Changing an antibody Fv against a Thioalkalivibrio MarR family regulator

The target, a MarR family transcriptional regulator from Thioalkalivibrio: MPEATTQPEPLKTLPEETRLQALRLLAENPELTQRELADELGISLGATNYVLRALIDQGWVKAENFRKSHRKRAYLYLLTPAGLAEKLRVTRAFLALKQAKYRAIEQEIETLRRELREETGA

The starting Fv: VH: QVQLVQSGAEVKKPGASVKVSCKASGYTFTSHKISWVRQAPGQGLEWMGWITVKIGITNYAQKLQGRVTMTTDTSTSTAYMELRSLRSDDTAVYYCARNDKKLGYAFDLWGRGTLVTVSS VL: DIQMTQSPSSVSASVGDRVTITCRASQGDDDYFAWYQQKPGKAPKLLIYAASSLQSGVPSRFSGSGSGTDFTLTISSLQPEDFATYYCQQKYNHLYTFGGGTKVEIK

Predicted structure:
């Protein structure tokens, strides 16, 4: 879990996975509140606010004010065309990364199988 | 109808693993979280962890870290909980439950439970 | 970790009695709180969410109150079908914790 620190510095690059997962959640449900998004991601509300601000500042998400009832306000967090393009780019990147890790694990398994065959004289 | 249907009872030896399934029907599986809760005979409820179905993010109870894995298969609308290195005190009924964001993520829908017995 | 103290552990009461069950949590800064009813051999059933909101289909004799670290479930007029074990539940830092349970027995 990311921890809030005493660092006053600008938000460092968020892990691309967290950014991707936020975009994936908002693409399906732009009505998620910040608290709900935090629950879905499993991170703090402060970290969620930080992620949302970063996505909005990059032009990938826009927040639209919406009045649900007489005293309540709501936001829609909508992906922009640039946000959809970014979601696709990062999805492709993470797919490639996962495929590479899968291939590496396959190789490791085959090595272990070979070692077992050699130990047993088959 | 809206339901969670769990796999059948299992008997395991200490040191083995168990994987319990939980099939959702009648609602949009990917729009919710699934929690797993267990209950030893005569004991209270113990939350084990949850998974955000859409994105696969998990959070586990601290005492189960390293022994539990929760996954989903969205093509079959099924959640899975695997508990490894079983001990006799893992004997329990294992429930899956839906966390519903409309109810503040309270557990509004429960499976009937799966008895897992760990004995030598 | 959240430590939950649920009391009493059991209560025997007559039909029509008011029954109060309390939960005290070690952490008090999460606004999640829920109450569940479990009858023998059955899965738990949600009664109250968000500390005081009544789940659909739950009789109005059930009510929840409290905030911070102290929460109560009240059954205003106990009915025979309310024989069950009741569990409170809180969330903190995305981890959930159930109370130890309160068994309600009807005499």
């Amino acid at each position: 879990m990311p921890e809030a620190t005493t660092q006053p510095e600008p938000l460092k690059t968020l892990p691309e996975e967290t950014r991707l997962q936020a975009l994936r959640l908002l693409a399906e449900n732009p009505e998620l509140t910040q608290r709900e998004l935090a629950d879905e991601l499993g991170i703090s509300l402060g970290a969620t606010n930080y992620v949302l601000r970063a996505l909005i500042d990059q032009g990938w998400v826009k927040a639209e004010n919406f009045r649900k009832s007489h005293r309540k306000r709501a936001y829609l967090y909508l992906l922009t065309p640039a946000g959809l393009a970014e979601k696709l780019r990062v999805t492709r990147a993470f797919l490639a990364l996962k495929q590479a890790k899968y291939r590496a694990i396959e190789q490791e398994i085959e090595t272990l199988r070979r070692e077992l065959r050699e130990e047993t004289g088959a | 109808q809206v339901q969670l249907v769990q796999s059948g009872a299992e008997v395991k030896k200490p040191g083995a693993s168990v994987k319990v399934s939980c099939k959702a029907s009648g609602y949009t599986f990917t729009s919710h979280k699934i929690s797993w809760v267990r209950q030893a005979p005569g004991q209270g409820l113990e939350w084990m962890g949850w998974i955000t179905v859409k994105i696969g993010i998990t959070n586990y109870a601290q005492k189960l870290q390293g022994r539990v894995t929760m996954t989903t298969d969205t093509s079959t609308s099924t959640a899975y909980m695997e508990l490894r290195s079983l001990r006799s005190d893992d004997t329990a009924v294992y429930y899956c439950a839906r966390n519903d964001k409309k109810l503040g993520y309270a557990f509004d829908l429960w499976g009937r439970g799966t008895l897992v017995t760990v004995s030598s | 970790d959240i430590q939950m103290t649920q009391s009493p552990s059991s209560v025997s009461a007559s039909v029509g009695d008011r029954v109060t069950i309390t939960c005290r949590a070690s952490q008090g800064d999460d606004d999640y709180f829920a109450w569940y009813q479990q009858k023998p051999g059955k899965a738990p059933k949600l009664l109250i969410y968000a500390a005081s909101s009544l789940q659909s289909g739950v009789p109005s004799r059930f009510s929840g109150s409290g905030s911070g670290t102290d929460f109560t479930l009240t059954i205003s007029s106990l009915q025979p079908e309310d024989f069950a074990t009741y569990y409170c539940q809180q969330k903190y830092n995305h981890l959930y914790t159930f109370g130890g349970g309160t068994k309600v027995e009807i005499k």

The site ran from target Gln21 to Ser44, across helices and loops rich in acidic residues such as Glu28, Glu36, Asp39 and Glu40. Antibody residues are marked heavy or light and numbered sequentially along each chain; all others are the target's. Every structure and binding verdict here came from computation, with nothing measured.

The first mutant changed light aspartate 31, which formed a salt bridge with Arg35, to glutamate. Under this change, predicted affinity stayed about level. Glutamate made the same bridge, so either length of acid seemed to serve. The starting Fv remained the working design.

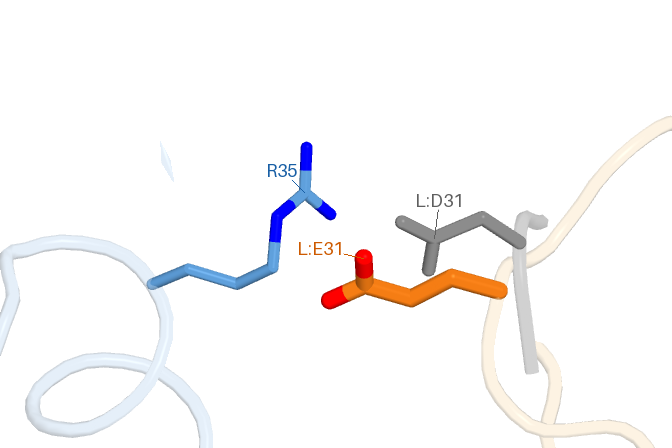
Light aspartate 31 to glutamate beside target Arg35, with the old side chain gray, the new one orange and target residues blue. Throughout, dashed lines are the polar contacts of just the one model drawn; the discussion ignores those that don't recur across predictions.

Next came light lysine 91 to asparagine, replacing a salt bridge partner of Asp39. Predicted binding deteriorated sharply. The mutant could not be placed reliably on the target, perhaps because a short, neutral amide could not replace that charge pair.

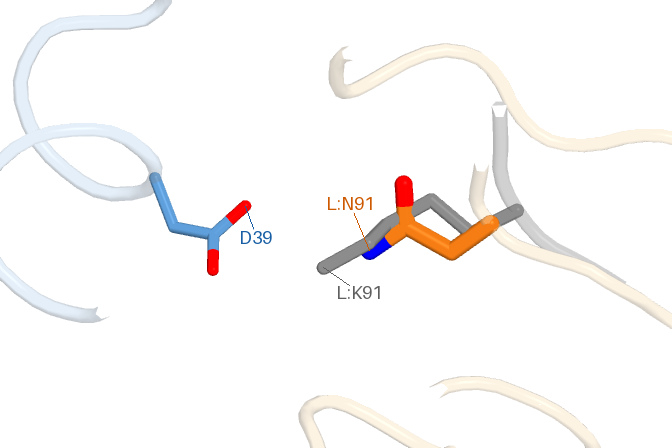
Light lysine 91 to asparagine, with target Asp39.

Light asparagine 93, which had no consistent target contact, was changed to tyrosine. When this was introduced, predicted binding declined steeply, and no trustworthy complex emerged. The old residue's contacts did not explain this.

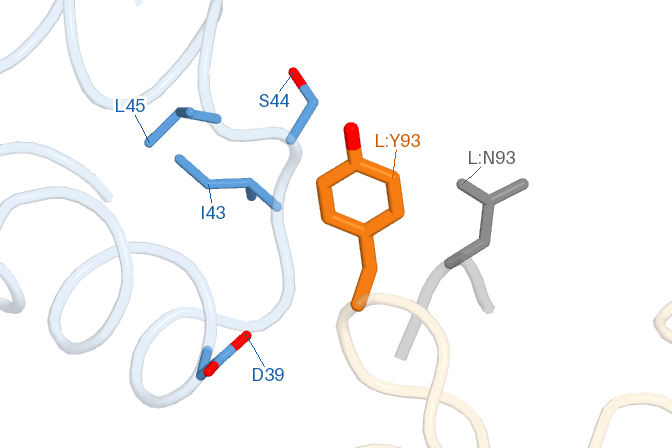
Light asparagine 93 to tyrosine, with target Asp39, Ile43, Ser44 and Leu45.

Heavy lysine 101, resting against Leu32, was changed to tyrosine. With this change, the Fv was predicted to bind more tightly. The tyrosine kept Leu32, also lay against Glu36 and hydrogen bonded to Glu31. A ring with a polar tip probably suited this mix of greasy and acidic neighbors. This became the working design.

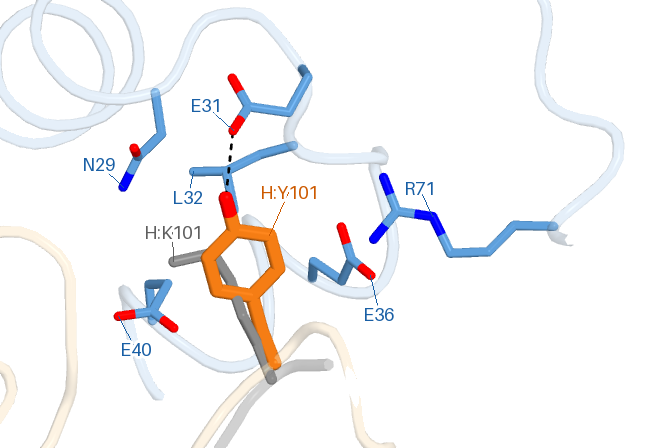
Heavy lysine 101 to tyrosine, with target Glu31, Leu32 and Glu36.

Heavy lysine 54 to tyrosine replaced a residue that bridged to Glu28, lay along Arg24 and Leu25, and hydrogen bonded to Arg24 through its backbone. Predicted affinity moved downward. Tyrosine touched Arg24 and hydrogen bonded to Glu28, but the salt bridge was gone, as were the bonds from heavy Thr30 and Ser31 to Glu28. That acid apparently preferred a charged partner here, and the lysine stayed.

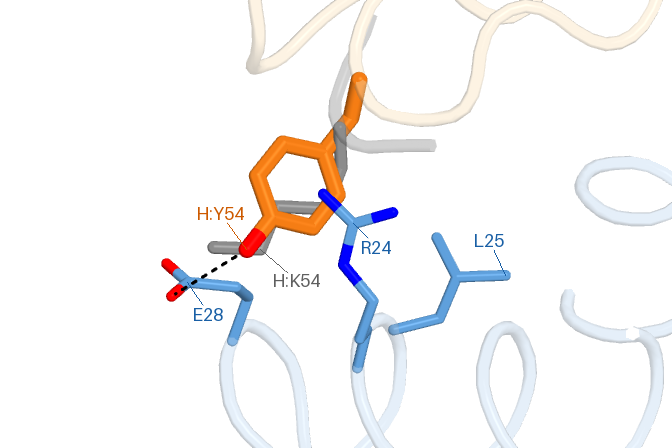
Heavy lysine 54 to tyrosine, with target Arg24, Leu25 and Glu28.

Then came heavy serine 31 to lysine, at a position that hydrogen bonded to Glu28. Modelled binding improved over the working design. Lysine lay against Glu28 instead, while heavy Lys54 stopped packing on Arg24 and heavy Tyr101 left Glu36. No new salt bridge appeared, though extra positive charge near an acidic patch may have helped. The change was kept.

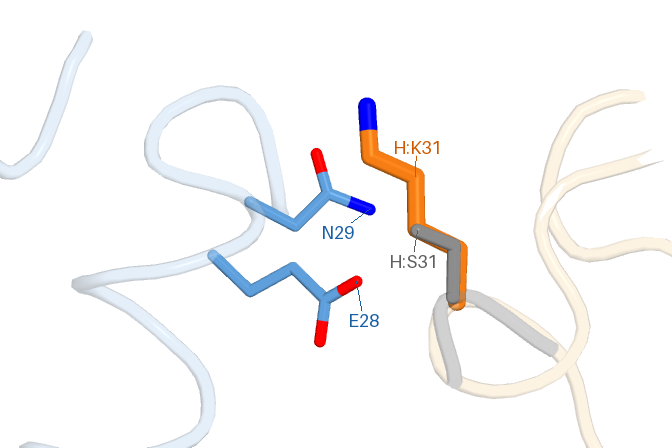
Heavy serine 31 to lysine, with target Glu28 and Asn29.

Heavy tyrosine 105 was changed to methionine. The tyrosine had lain across Glu36, Asp39 and Glu40, hydrogen bonding to Glu40 and the Glu36 backbone. When methionine went in, predicted binding fell a long way, leaving no dependable binding mode. A flexible chain with neither ring nor hydroxyl probably could not hold this stretch of helix.

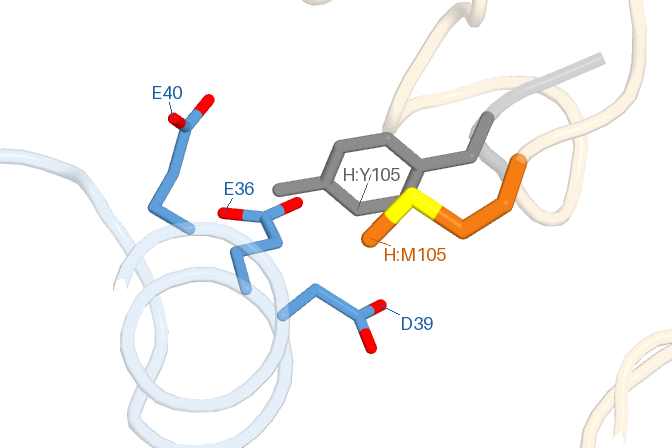
Heavy tyrosine 105 to methionine, with target Glu36, Asp39 and Glu40.

The next mutant combined light tyrosine 32 to arginine with light leucine 95 to arginine. The tyrosine had leaned on Arg35, and the leucine had no regular contact. With both changes, the modelled Fv appeared to bind more tightly. Light Arg32 bridged to Asp39 and still lay against Arg35 despite their like charges, while light Arg95 made no lasting contact. The bridge was a plausible cause, but neither change was tested alone. Both joined the working design.

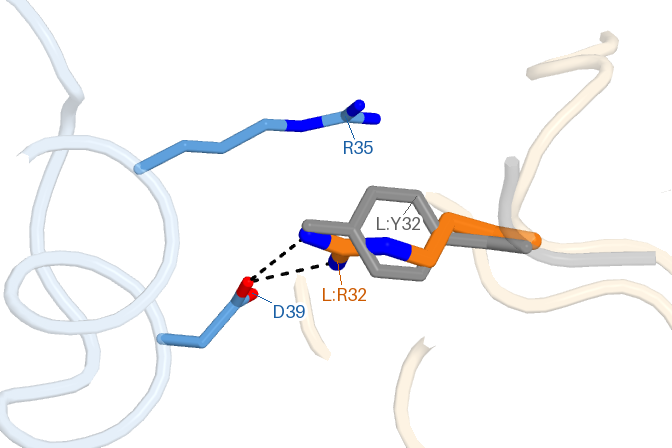
Light tyrosine 32 to arginine, with target Arg35 and Asp39.

Heavy lysine 33, which lay against Asp39 and Glu40 and hydrogen bonded to the Asp39 backbone, was changed to alanine. Predicted affinity dropped greatly. Alanine no longer engaged the target, heavy Trp50 left Gly42, and heavy Thr52 lost its bond to the Glu40 backbone. The lysine seemed to steady its neighbors as well as making its own contacts.

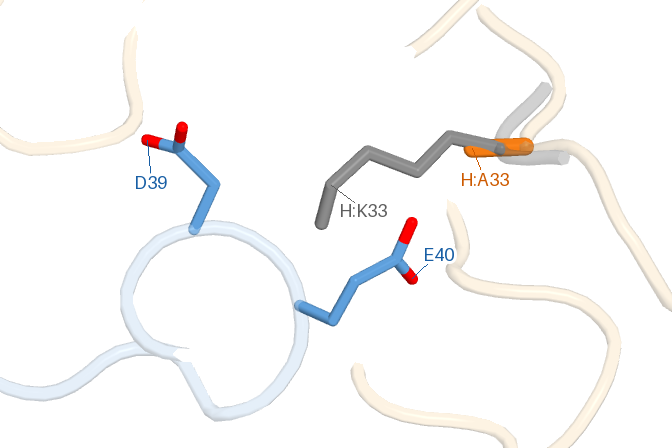
Heavy lysine 33 to alanine, with target Asp39 and Glu40.

Heavy lysine 31 to serine put the original residue back where lysine lay against Glu28. Predicted binding deteriorated versus the working design. Serine regained its hydrogen bond to Glu28, while heavy Tyr101 lost one to Asn29. Both directions of this swap favored lysine, so it stayed.

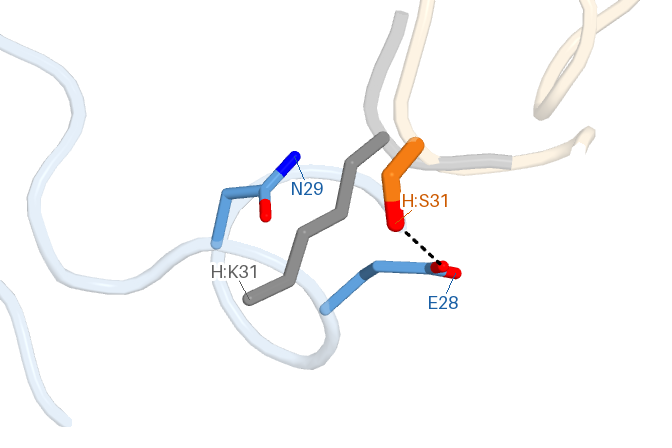
Heavy lysine 31 to serine, with target Glu28 and Asn29.

Another mutant paired heavy tyrosine 101 to phenylalanine with light lysine 91 to serine. The tyrosine had hydrogen bonded to Asn29 and Glu31 and covered Glu31 and Leu32; the lysine had bridged to Asp39. When the pair was introduced, predicted binding declined. Phenylalanine still fitted against Asn29, Glu31, Leu32 and Glu36 but made no hydrogen bonds, and serine held no contact. Either loss could have been responsible, and neither change was kept.

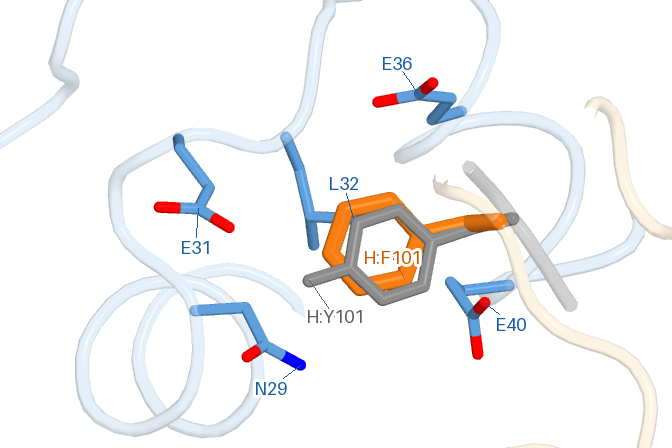
Heavy tyrosine 101 to phenylalanine, with target Asn29, Glu31, Leu32 and Glu36.

Heavy lysine 33 to arginine revisited the residue lying against Asp39 and Glu40 and bonded to the Asp39 backbone. With arginine, the Fv was expected to bind less tightly. The backbone bond survived, but the packing did not. Together with the alanine result, this suggested that lysine's shape mattered along with its charge.

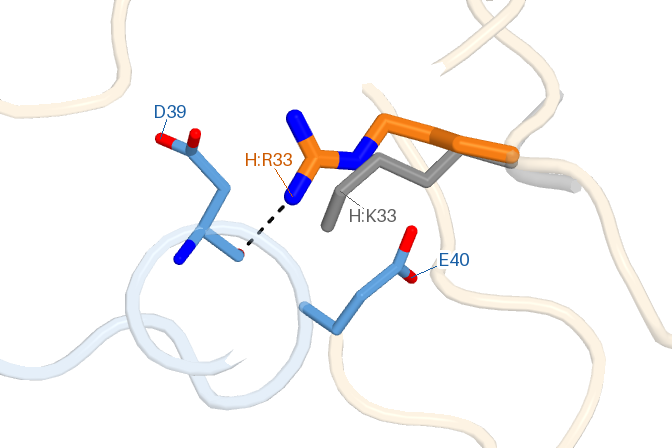
Heavy lysine 33 to arginine, with target Asp39 and Glu40.

Heavy threonine 30, hydrogen bonded to Glu28, was changed to tyrosine. Computed affinity moved downward. Tyrosine both bonded to Glu28 and rested on it, but heavy Lys31 lost that residue, and heavy Lys54 traded its packing on Arg24 for a close approach of like charges. The ring may have crowded its neighbors, and threonine stayed.

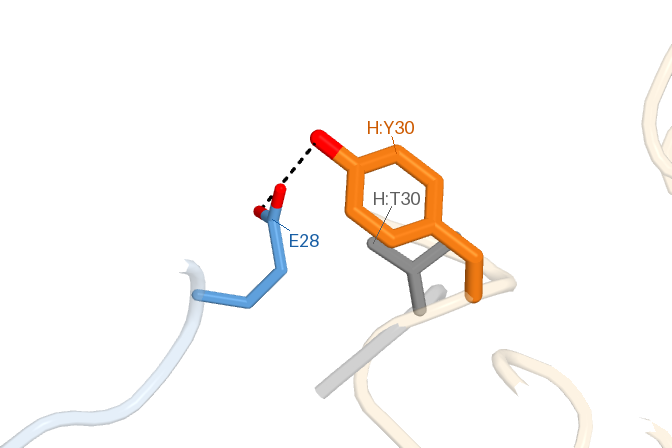
Heavy threonine 30 to tyrosine, with target Glu28.

Then came heavy isoleucine 55 to glutamine, at a position nestled against Gln21, Arg24, Leu25 and Leu41. Predicted binding deteriorated. Glutamine still touched Arg24 and Leu25 and made backbone hydrogen bonds to Gln21 and Arg24, but it lost Leu41, and heavy Lys54 lost its packing on Arg24 and Leu25. The leucine patch probably wanted a hydrophobic side chain, so isoleucine stayed.

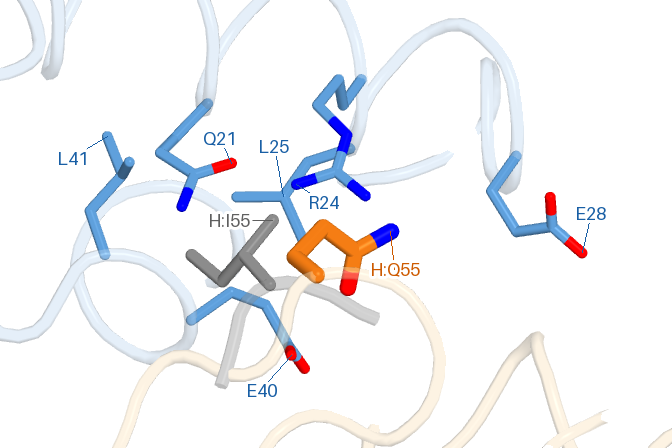
Heavy isoleucine 55 to glutamine, with target Gln21, Arg24, Leu25 and Leu41.

Light histidine 94 was changed to serine. Histidine had covered Gly42 and Ile43 and hydrogen bonded to Asp39 and the Ile43 backbone. When serine was introduced, modelled binding declined sharply. It only grazed Asp39, and light Asp29 and Asp31 lost their bridges to Arg35, although heavy Lys33 gained one to Asp39. Serine was probably too short to hold the light chain against this loop.

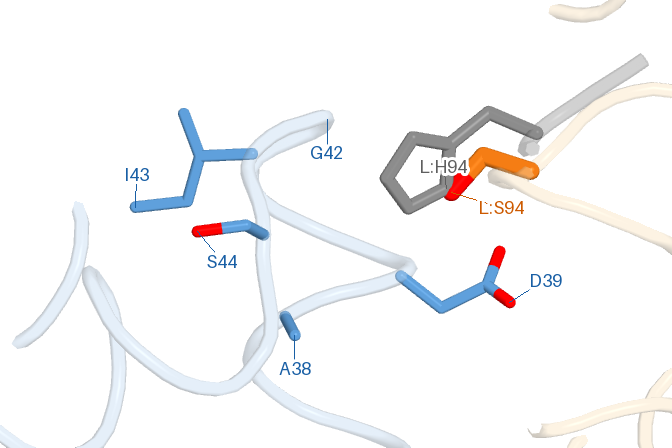
Light histidine 94 to serine, with target Asp39, Gly42 and Ile43.

Heavy tryptophan 50, which lay over Gly42, was changed to glutamine. With this change, the Fv was predicted to bind far less tightly. Glutamine found no stable contact. Glycine leaves its backbone exposed, and a broad, flat ring likely covered it as a thin polar chain could not.

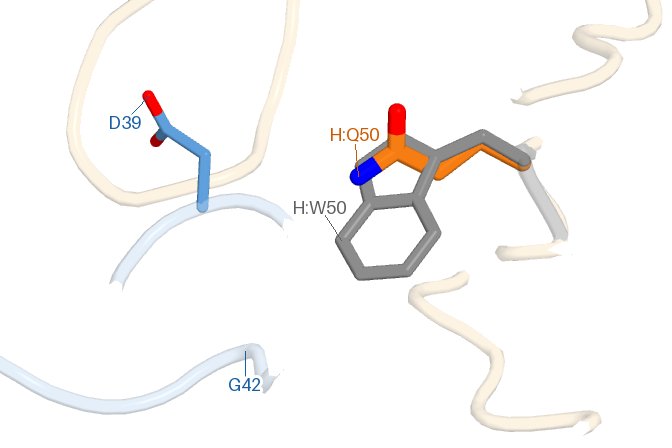
Heavy tryptophan 50 to glutamine, with target Asp39 and Gly42.

The best design overall carried heavy serine 31 to lysine, heavy lysine 101 to tyrosine, light tyrosine 32 to arginine and light leucine 95 to arginine. It was predicted to bind far better than the start, with a confidently modelled interface.

Its sequence: VH: QVQLVQSGAEVKKPGASVKVSCKASGYTFTKHKISWVRQAPGQGLEWMGWITVKIGITNYAQKLQGRVTMTTDTSTSTAYMELRSLRSDDTAVYYCARNDYKLGYAFDLWGRGTLVTVSS VL: DIQMTQSPSSVSASVGDRVTITCRASQGDDDRFAWYQQKPGKAPKLLIYAASSLQSGVPSRFSGSGSGTDFTLTISSLQPEDFATYYCQQKYNHRYTFGGGTKVEIK

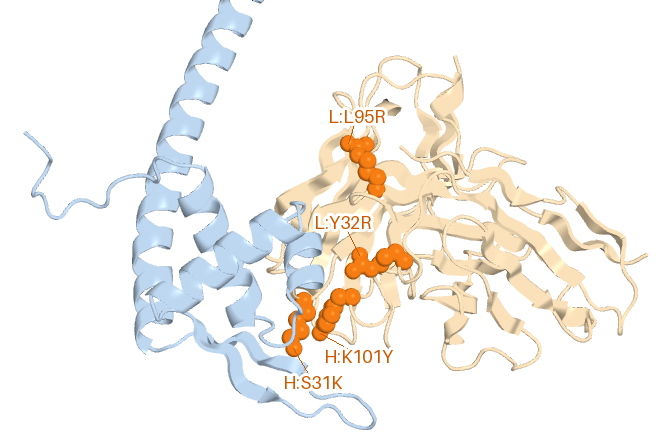
The whole final complex, with the target pale blue, the binder pale orange and side chains differing from the start as orange spheres.

Overall, the predictions favored meeting this target's acids with well-placed positive charges and hydrogen bond donors. Asp39 was the hub, engaged by light Lys91, Arg32 and His94 and heavy Lys33 and Tyr105. Glu28 favored lysines at heavy 31 and 54, with the small threonine at heavy 30. Arg35 accepted either acid at light 31. Packing mattered too: tyrosine at heavy 101 by Glu31 and Leu32, tyrosine at heavy 105 across Glu36 to Glu40, heavy Trp50 and light His94 over Gly42, and heavy Ile55 against Leu25 and Leu41.

The predictions argued against shrinking the side chains around Asp39 and Gly42, treating arginine as equivalent to lysine at heavy 33, making heavy 55 polar, or putting tyrosine at heavy 30, heavy 54 or light 93.